Designing a nanobody against the antitoxin YwqK

The surface this nanobody covers is a stretch of beta strands and loops, where aromatic side chains lie among charged and polar ones, together with a proline-rich tail. It belongs to YwqK, the antitoxin of the YwqJK toxin-antitoxin module from Nocardiopsis.

Target sequence: MNEEGLDYNYDENLTLYKGSPFTGQAVERNSKGNIVELATYKKGIEHGLQKSWHPEGDIKSEGFTNSGIACGVWKSWFPNGQISEETEFDASGNRIYLRQWNISGEITREEYFHERLAPPITPEEQ

Starting nanobody: QVQLVETGGGLVQPGGSLRLSCAASGFNFRPYYMGWARQVPGKGLEWVSYINAGRYRRYQDSVKGRFTISRDNAKSTVYLQMNSLKPEDTAVYYCATGRGSGGRPVYFDSWGQGTQVTVSS

Modelled complex:
């Protein structure tokens, strides 16, 4: 399904199709007609496989969301097909592991994270 | 390395509108929370709005109904549309990225340099 048929309801934080929460897959295309985003929805919330592409059609990013929260292993690539980042998220969306490469394929960053959440900065949760 | 670059600030009259943009690079933008915070001169940093990977949005009460956060994942860019601006909205606005879970508070661990918004006659 093309993304143009979807509406976003800001009051409910839901993506709608003809007034109802959307379930299914939607694609966004650039001006040349190339797909640049694929989003999977369940009841109006991004849930399942999410993908994006560079403008010329090479894969840019791929991973999964659980009710809008990134989970599992996410990967990204440079336009030349070289992997640029691999990040694993736990079920709460915390990073577990991060690895980054440069465009030549050399590792430039590798980190393991604690599962503790940092203190919040949002006033409504204090 | 993470880079966040804010643009779109400026001087505007009360009741006016501005649209801030934040271009992100150096990381996989798609899975992260993105957000805006602001610092009023002489006061601490306060959050304004955030949006998660699934486009779930939250707003500080003082900006609800006036400000709208959005993201363009294909362009790795987050926006803040600010309408009905008031003098008390005058601040340096910072773009940020971070982590979190659902509707819980998020930790922002990377920040831009900020863009000045001035609401004055």

All structures and binding effects here are computed, and none has been measured in a laboratory. Residues are numbered sequentially along each chain, without an antibody numbering scheme. Every substitution is in the binder, and each mutant is made from and compared with the incumbent, the best design so far.

1. Asn28 to Val in CDR1, with Gly100 to Phe in CDR3, ranks far worse than the start and yields no reliable pose. Binder Asn28 hydrogen bonds to target Ser61 and rests against Ser76 and Glu85. Valine cannot make that side-chain bond, and phenylalanine may crowd target Ser92 and Gly93, so either could be responsible.

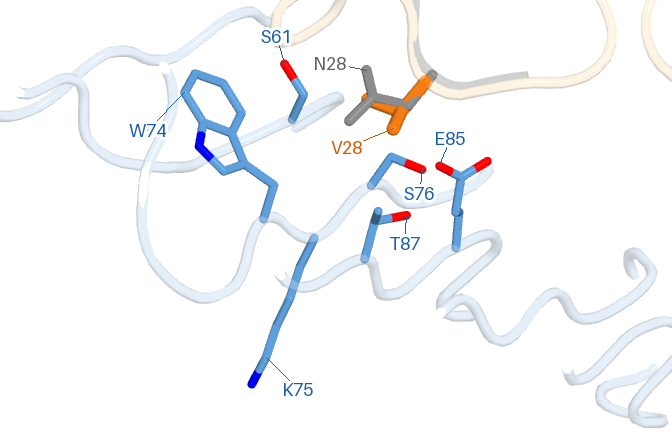
Asn28 to Val near target Ser61, Trp74, Ser76 and Glu85, with the old side chain gray, the new one orange and target residues blue. Here and below, any dashes link polar atoms that lie close in one sampled model; some don't hold up in repeat predictions, and the text doesn't count them.

2. Tyr50 to Phe and Gly54 to Gln, both in CDR2, make a much poorer predicted binder that cannot be placed with confidence. Binder Tyr50 only grazes target Glu124, whereas Gly54 makes a backbone-to-backbone hydrogen bond with target Gly68. Such a close approach may leave no room for a side chain.

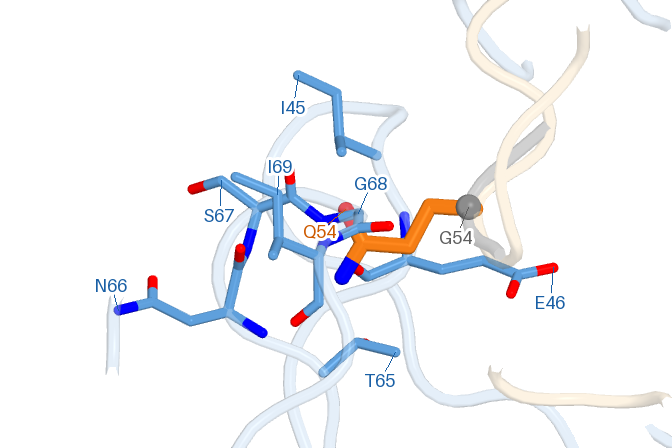
Gly54 to Gln, laid onto the earlier pose, near target Glu46, Thr65 and Gly68.

3. With Asn28 to Tyr and Gly54 to His, predicted affinity falls sharply. No dependable pose emerges. Rings now occupy both the position beside target Ser61 and the one against target Gly68, so crowding at either is plausible.

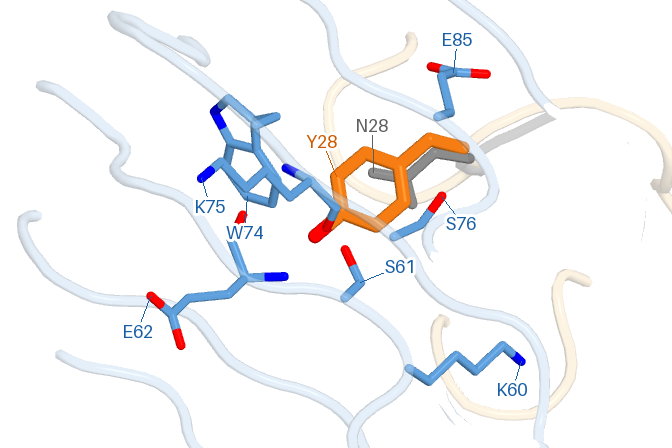
Asn28 to Tyr, laid onto the earlier pose, near target Ser61, Trp74 and Glu85.

4. Asn28 to Met and Tyr32 to Asn, both in CDR1, score above the start, and this mutant becomes the incumbent. Methionine gives up the hydrogen bond to target Ser61 but extends its packing to Trp74 and Lys75, keeping the backbone bond to Glu85. A flexible, nonpolar chain plausibly suits that aromatic neighborhood. Binder Asn32 hydrogen bonds to target Arg95, where tyrosine lay against Phe89 and Arg95. CDR3 also adjusts, with binder Ser101 reaching target Phe89 and binder Arg99 no longer close to the like-charged target Arg95. The credit cannot be divided between the substitutions.

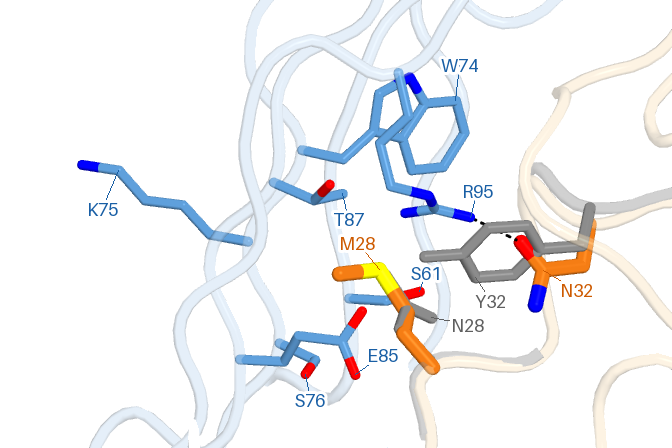
Asn28 to Met and Tyr32 to Asn, with target Trp74, Lys75, Glu85 and Arg95.

5. Asn32 to Ser, paired with Gly98 to Leu in CDR3, is predicted to be harmful. The hydrogen bond to target Arg95 disappears, perhaps because serine is too short, and leucine finds no lasting partner. Binder Ser101 also loses its hold on target Ala70.

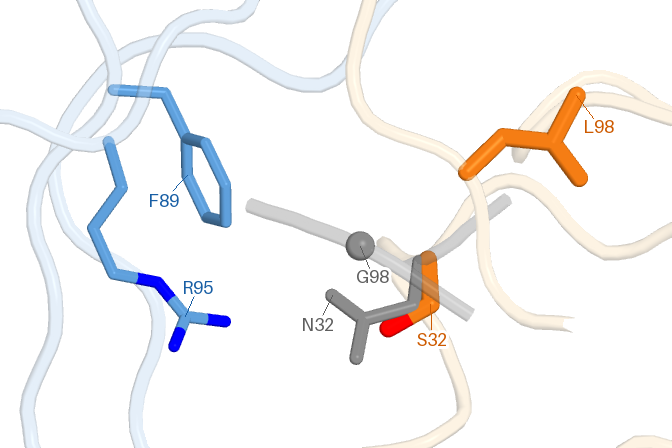
Asn32 to Ser and Gly98 to Leu, with target Phe89 and Arg95.

6. Gly26 to Gln in CDR1 and Tyr107 to Ile in CDR3 score below the incumbent. Binder position 26 loses its backbone hydrogen bond to target Gln100, while position 107 only brushes the target's tail with either side chain. The lost bond may matter, as may lost CDR3 contacts with target Phe113 and Ala70.

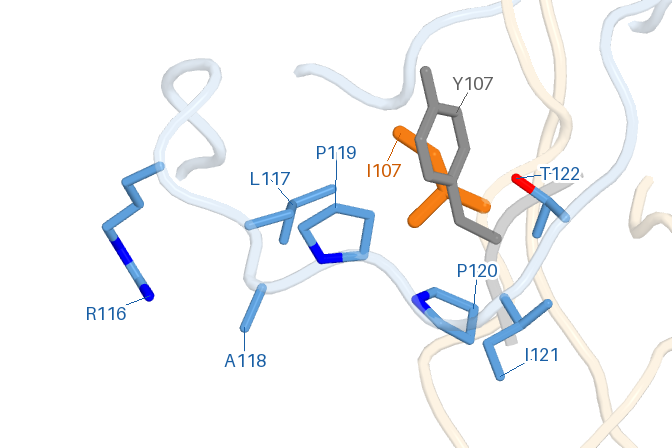
Tyr107 to Ile, with target Ala118, Pro120, Ile121 and Thr122.

7. Phe27 to Lys and Pro31 to Met in CDR1, plus Asn52 to Ser in CDR2, rank far worse, with no trustworthy pose. Binder Phe27 and Asn52 touch the target only lightly, but Pro31 sits against target Trp74 and Phe89. Losing its rigid ring is one likely cost, and replacing Phe27 could also unsettle the loop.

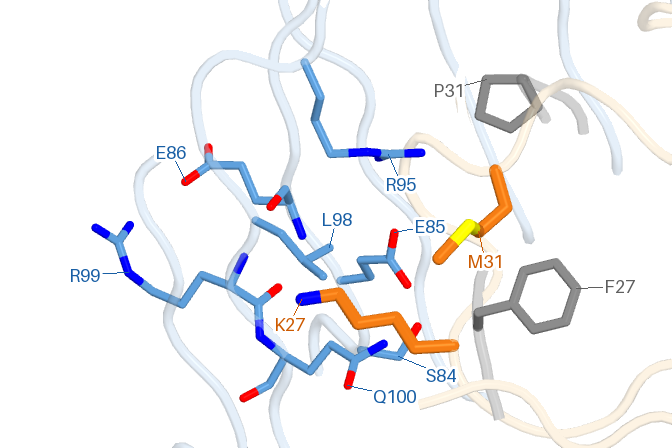
Pro31 to Met and Phe27 to Lys, laid onto the earlier pose, near target Glu85, Arg95 and Gln100.

8. After Arg30 to Ser in CDR1 and Gly54 to Ala, predicted affinity falls steeply and the placement becomes uncertain. Binder Arg30 forms salt bridges with target Glu37 and Glu46, hydrogen bonds to Gln50 and lies against Trp74. Serine has neither the charge nor the reach for this, though alanine beside target Gly68 may hurt too.

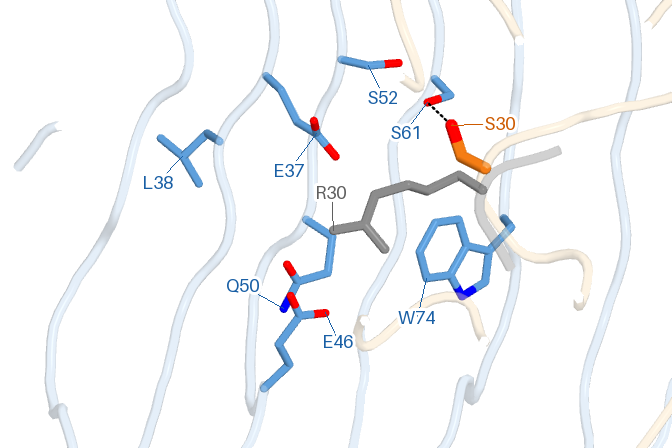
Arg30 to Ser, with target Glu37, Glu46, Gln50 and Trp74.

9. Pro31 to Phe, Asn32 to Gln and, in CDR3, Arg99 to Tyr score far below the incumbent. The original residues contact target Trp74 and Phe89, Arg95, and Phe113, respectively. Enlarging neighboring CDR1 residues may spoil a close fit, but there is no reliable pose to check.

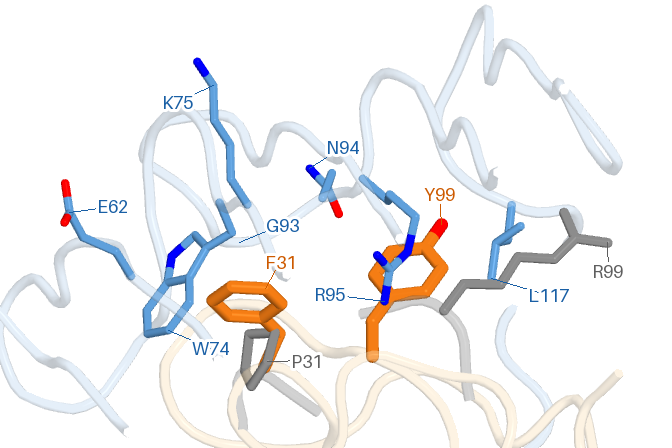
Arg99 to Tyr and Pro31 to Phe, laid onto the earlier pose, near target Trp74, Arg95 and Leu117.

10. Arg55 to Gly in CDR2, with Arg99 to Ile and Gly103 to Leu in CDR3, gives a better predicted binder, and all are carried forward. The pose shifts. Binder position 55 surrenders salt bridges to target Glu37 and Glu46 but keeps its backbone bond to Tyr8. Binder position 99 trades packing against target Phe113 for a backbone bond to Arg95, and binder Leu103 meets target Ile69. Those salt bridges may be dispensable because binder Arg30 serves the same glutamates, although their removal is never tested alone.

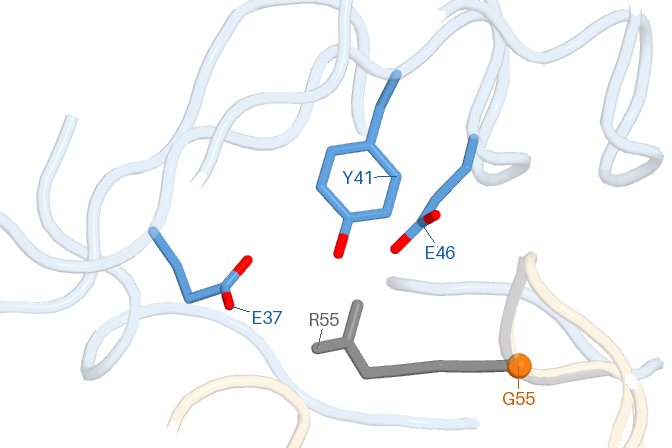
Arg55 to Gly, with target Glu37, Tyr41 and Glu46.

11. Gly26 to Phe with Gly98 to Glu is predicted to be very harmful, leaving no convincing pose. Binder Gly26 bonds through its backbone to target Gln100, and Gly98 skims target Arg95. Glutamate might seem a natural partner for that arginine, but either glycine may allow a loop shape that larger residues cannot adopt.

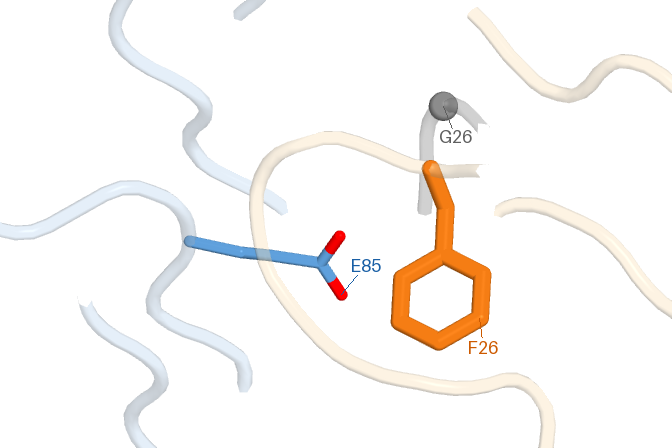
Gly26 to Phe, laid onto the earlier pose, near target Glu85.

12. Phe27 to Arg, Met28 to Trp and Gly100 to Asp rank far worse, and the complex is not modelled with confidence. Tryptophan may be too bulky for methionine's place beside target Trp74 and Glu85. The other substitutions put charges at positions with only glancing contact and could disturb the loops themselves.

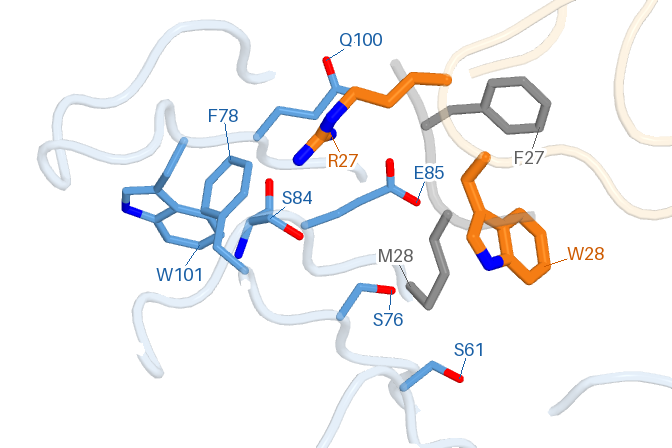
Met28 to Trp and Phe27 to Arg, with target Ser61, Ser76, Glu85 and Gln100.

13. Met28 to Phe and Ile99 to Leu make a much poorer predicted binder. Phenylalanine touches the same target residues as methionine, while leucine exchanges the backbone bond to target Arg95 for packing against Phe113 and Leu117. These contacts do not explain so large a drop.

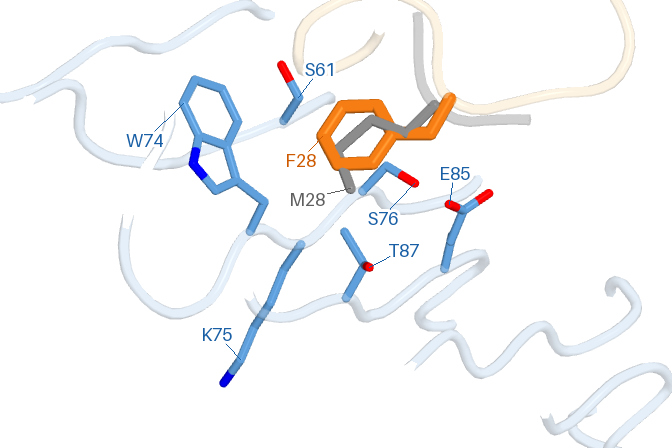
Met28 to Phe, with target Ser61, Trp74, Lys75 and Glu85.

14. Met28 to Asn and Leu103 to Gly, both returns to starting residues, score far below the incumbent. Asparagine regains its bond to target Ser61 but loses packing against Trp74 and Lys75, and glycine leaves target Ile69. This suggests that nonpolar packing at one or both sites outweighs the recovered hydrogen bond.

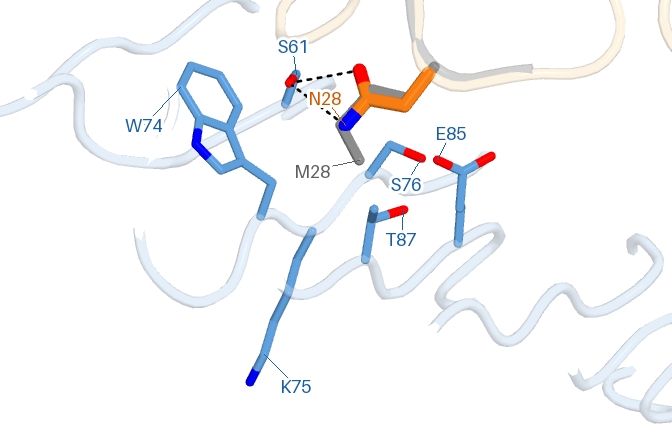
Met28 to Asn, with target Ser61, Trp74, Lys75 and Glu85.

15. With Tyr56 to Gln and Arg57 to Ser in CDR2, predicted affinity rises, making this mutant the incumbent. Glutamine still rests against target Asn13. Serine loses arginine's packing against target Tyr8 and Tyr10 but adds a side-chain hydrogen bond to Asn13 alongside the backbone one. The pose shifts, and binder Gly102 pairs backbones with target Arg95, so the benefit could be local or come from the new seating.

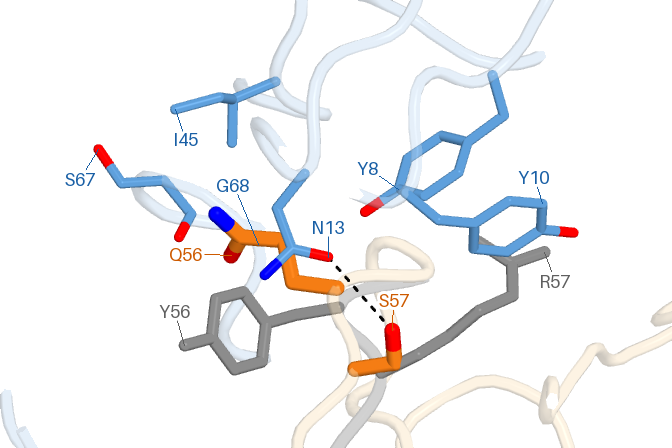
Arg57 to Ser and Tyr56 to Gln, with target Tyr8, Tyr10 and Asn13.

16. Arg30 to Tyr, with Ala53 to Asn and Ser57 to Asn in CDR2, ranks far worse and has no credible pose. Tyrosine cannot replace the salt bridges to target Glu37 and Glu46, a likely cause. The asparagines might also crowd target Gly68 or disrupt bonding to target Asn13.

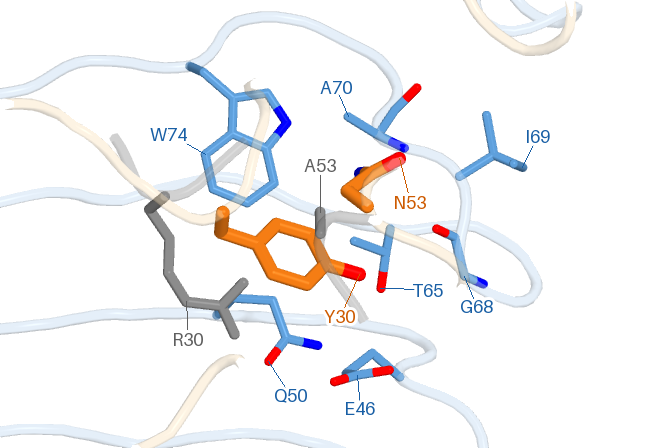
Arg30 to Tyr and Ala53 to Asn, with target Glu46, Gln50, Gly68 and Trp74.

17. Tyr50 to Gln in CDR2 and Ser101 to Thr in CDR3 are together predicted to be very harmful. Glutamine loses the ring's packing against target Pro123. Threonine gains a backbone bond to target Asn94, but the pose shifts and binder Gly102 loses its bond to target Arg95. New packing against target Phe113, Arg116 and Ile121 apparently does not compensate.

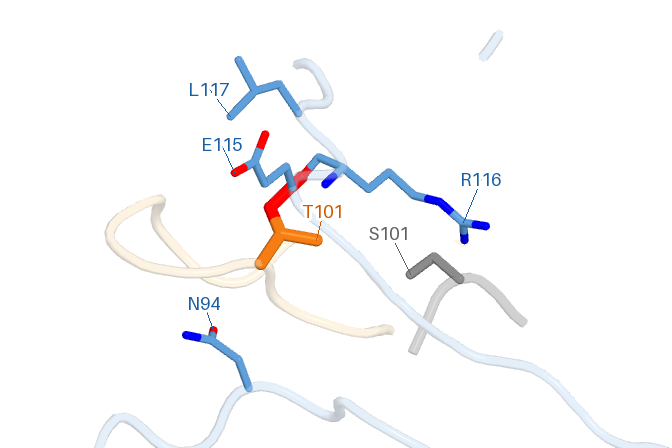
Ser101 to Thr, with the old binder laid onto the new pose, near target Asn94, Arg116 and Leu117.

The best design overall is mutant 15, which ranks far better than the start and has a confidently predicted interface. It carries Asn28 to Met, Tyr32 to Asn, Arg55 to Gly, Tyr56 to Gln, Arg57 to Ser, Arg99 to Ile and Gly103 to Leu.

Final nanobody: QVQLVETGGGLVQPGGSLRLSCAASGFMFRPNYMGWARQVPGKGLEWVSYINAGGQSRYQDSVKGRFTISRDNAKSTVYLQMNSLKPEDTAVYYCATGIGSGLRPVYFDSWGQGTQVTVSS

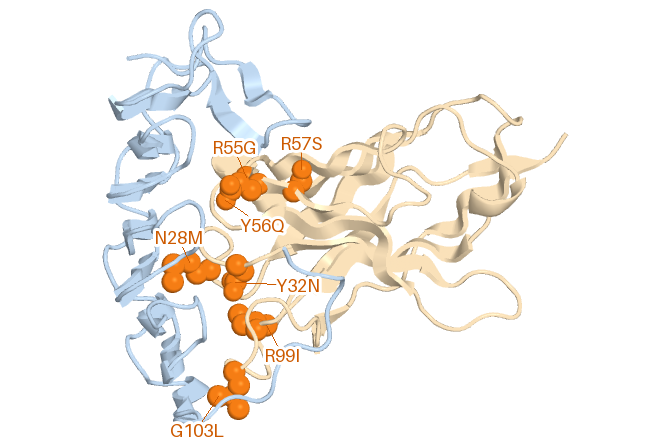
The whole final complex, with the target pale blue, the binder pale orange and side chains that differ from the start as orange spheres.

Because every mutant combines substitutions, preferences at single positions are inferences. The predictions favor an interface built around CDR1: flexible, nonpolar Met28 beside target Trp74, long and positive Arg30 at target Glu37 and Glu46, compact Pro31 against target Trp74 and Phe89, and polar Asn32 bonding to target Arg95.

In CDR2 they favor aromatic Tyr50 against target Pro123, Gly54 against the backbone of target Gly68, and the uncharged run of Gly55, Gln56 and Ser57 near target Tyr8 and Asn13. In CDR3 they favor a loop that lets binder Gly102 pair with the backbone of target Arg95. Binder Ile99 and Leu103 belong to that loop, though neither keeps a clear target contact in the final model.

The predictions argue against rings at binder position 28, replacing Arg30 or Pro31, and adding side chains at Gly26, Gly54, Gly98 or Gly100, since every mutant with such a substitution ranks below its incumbent.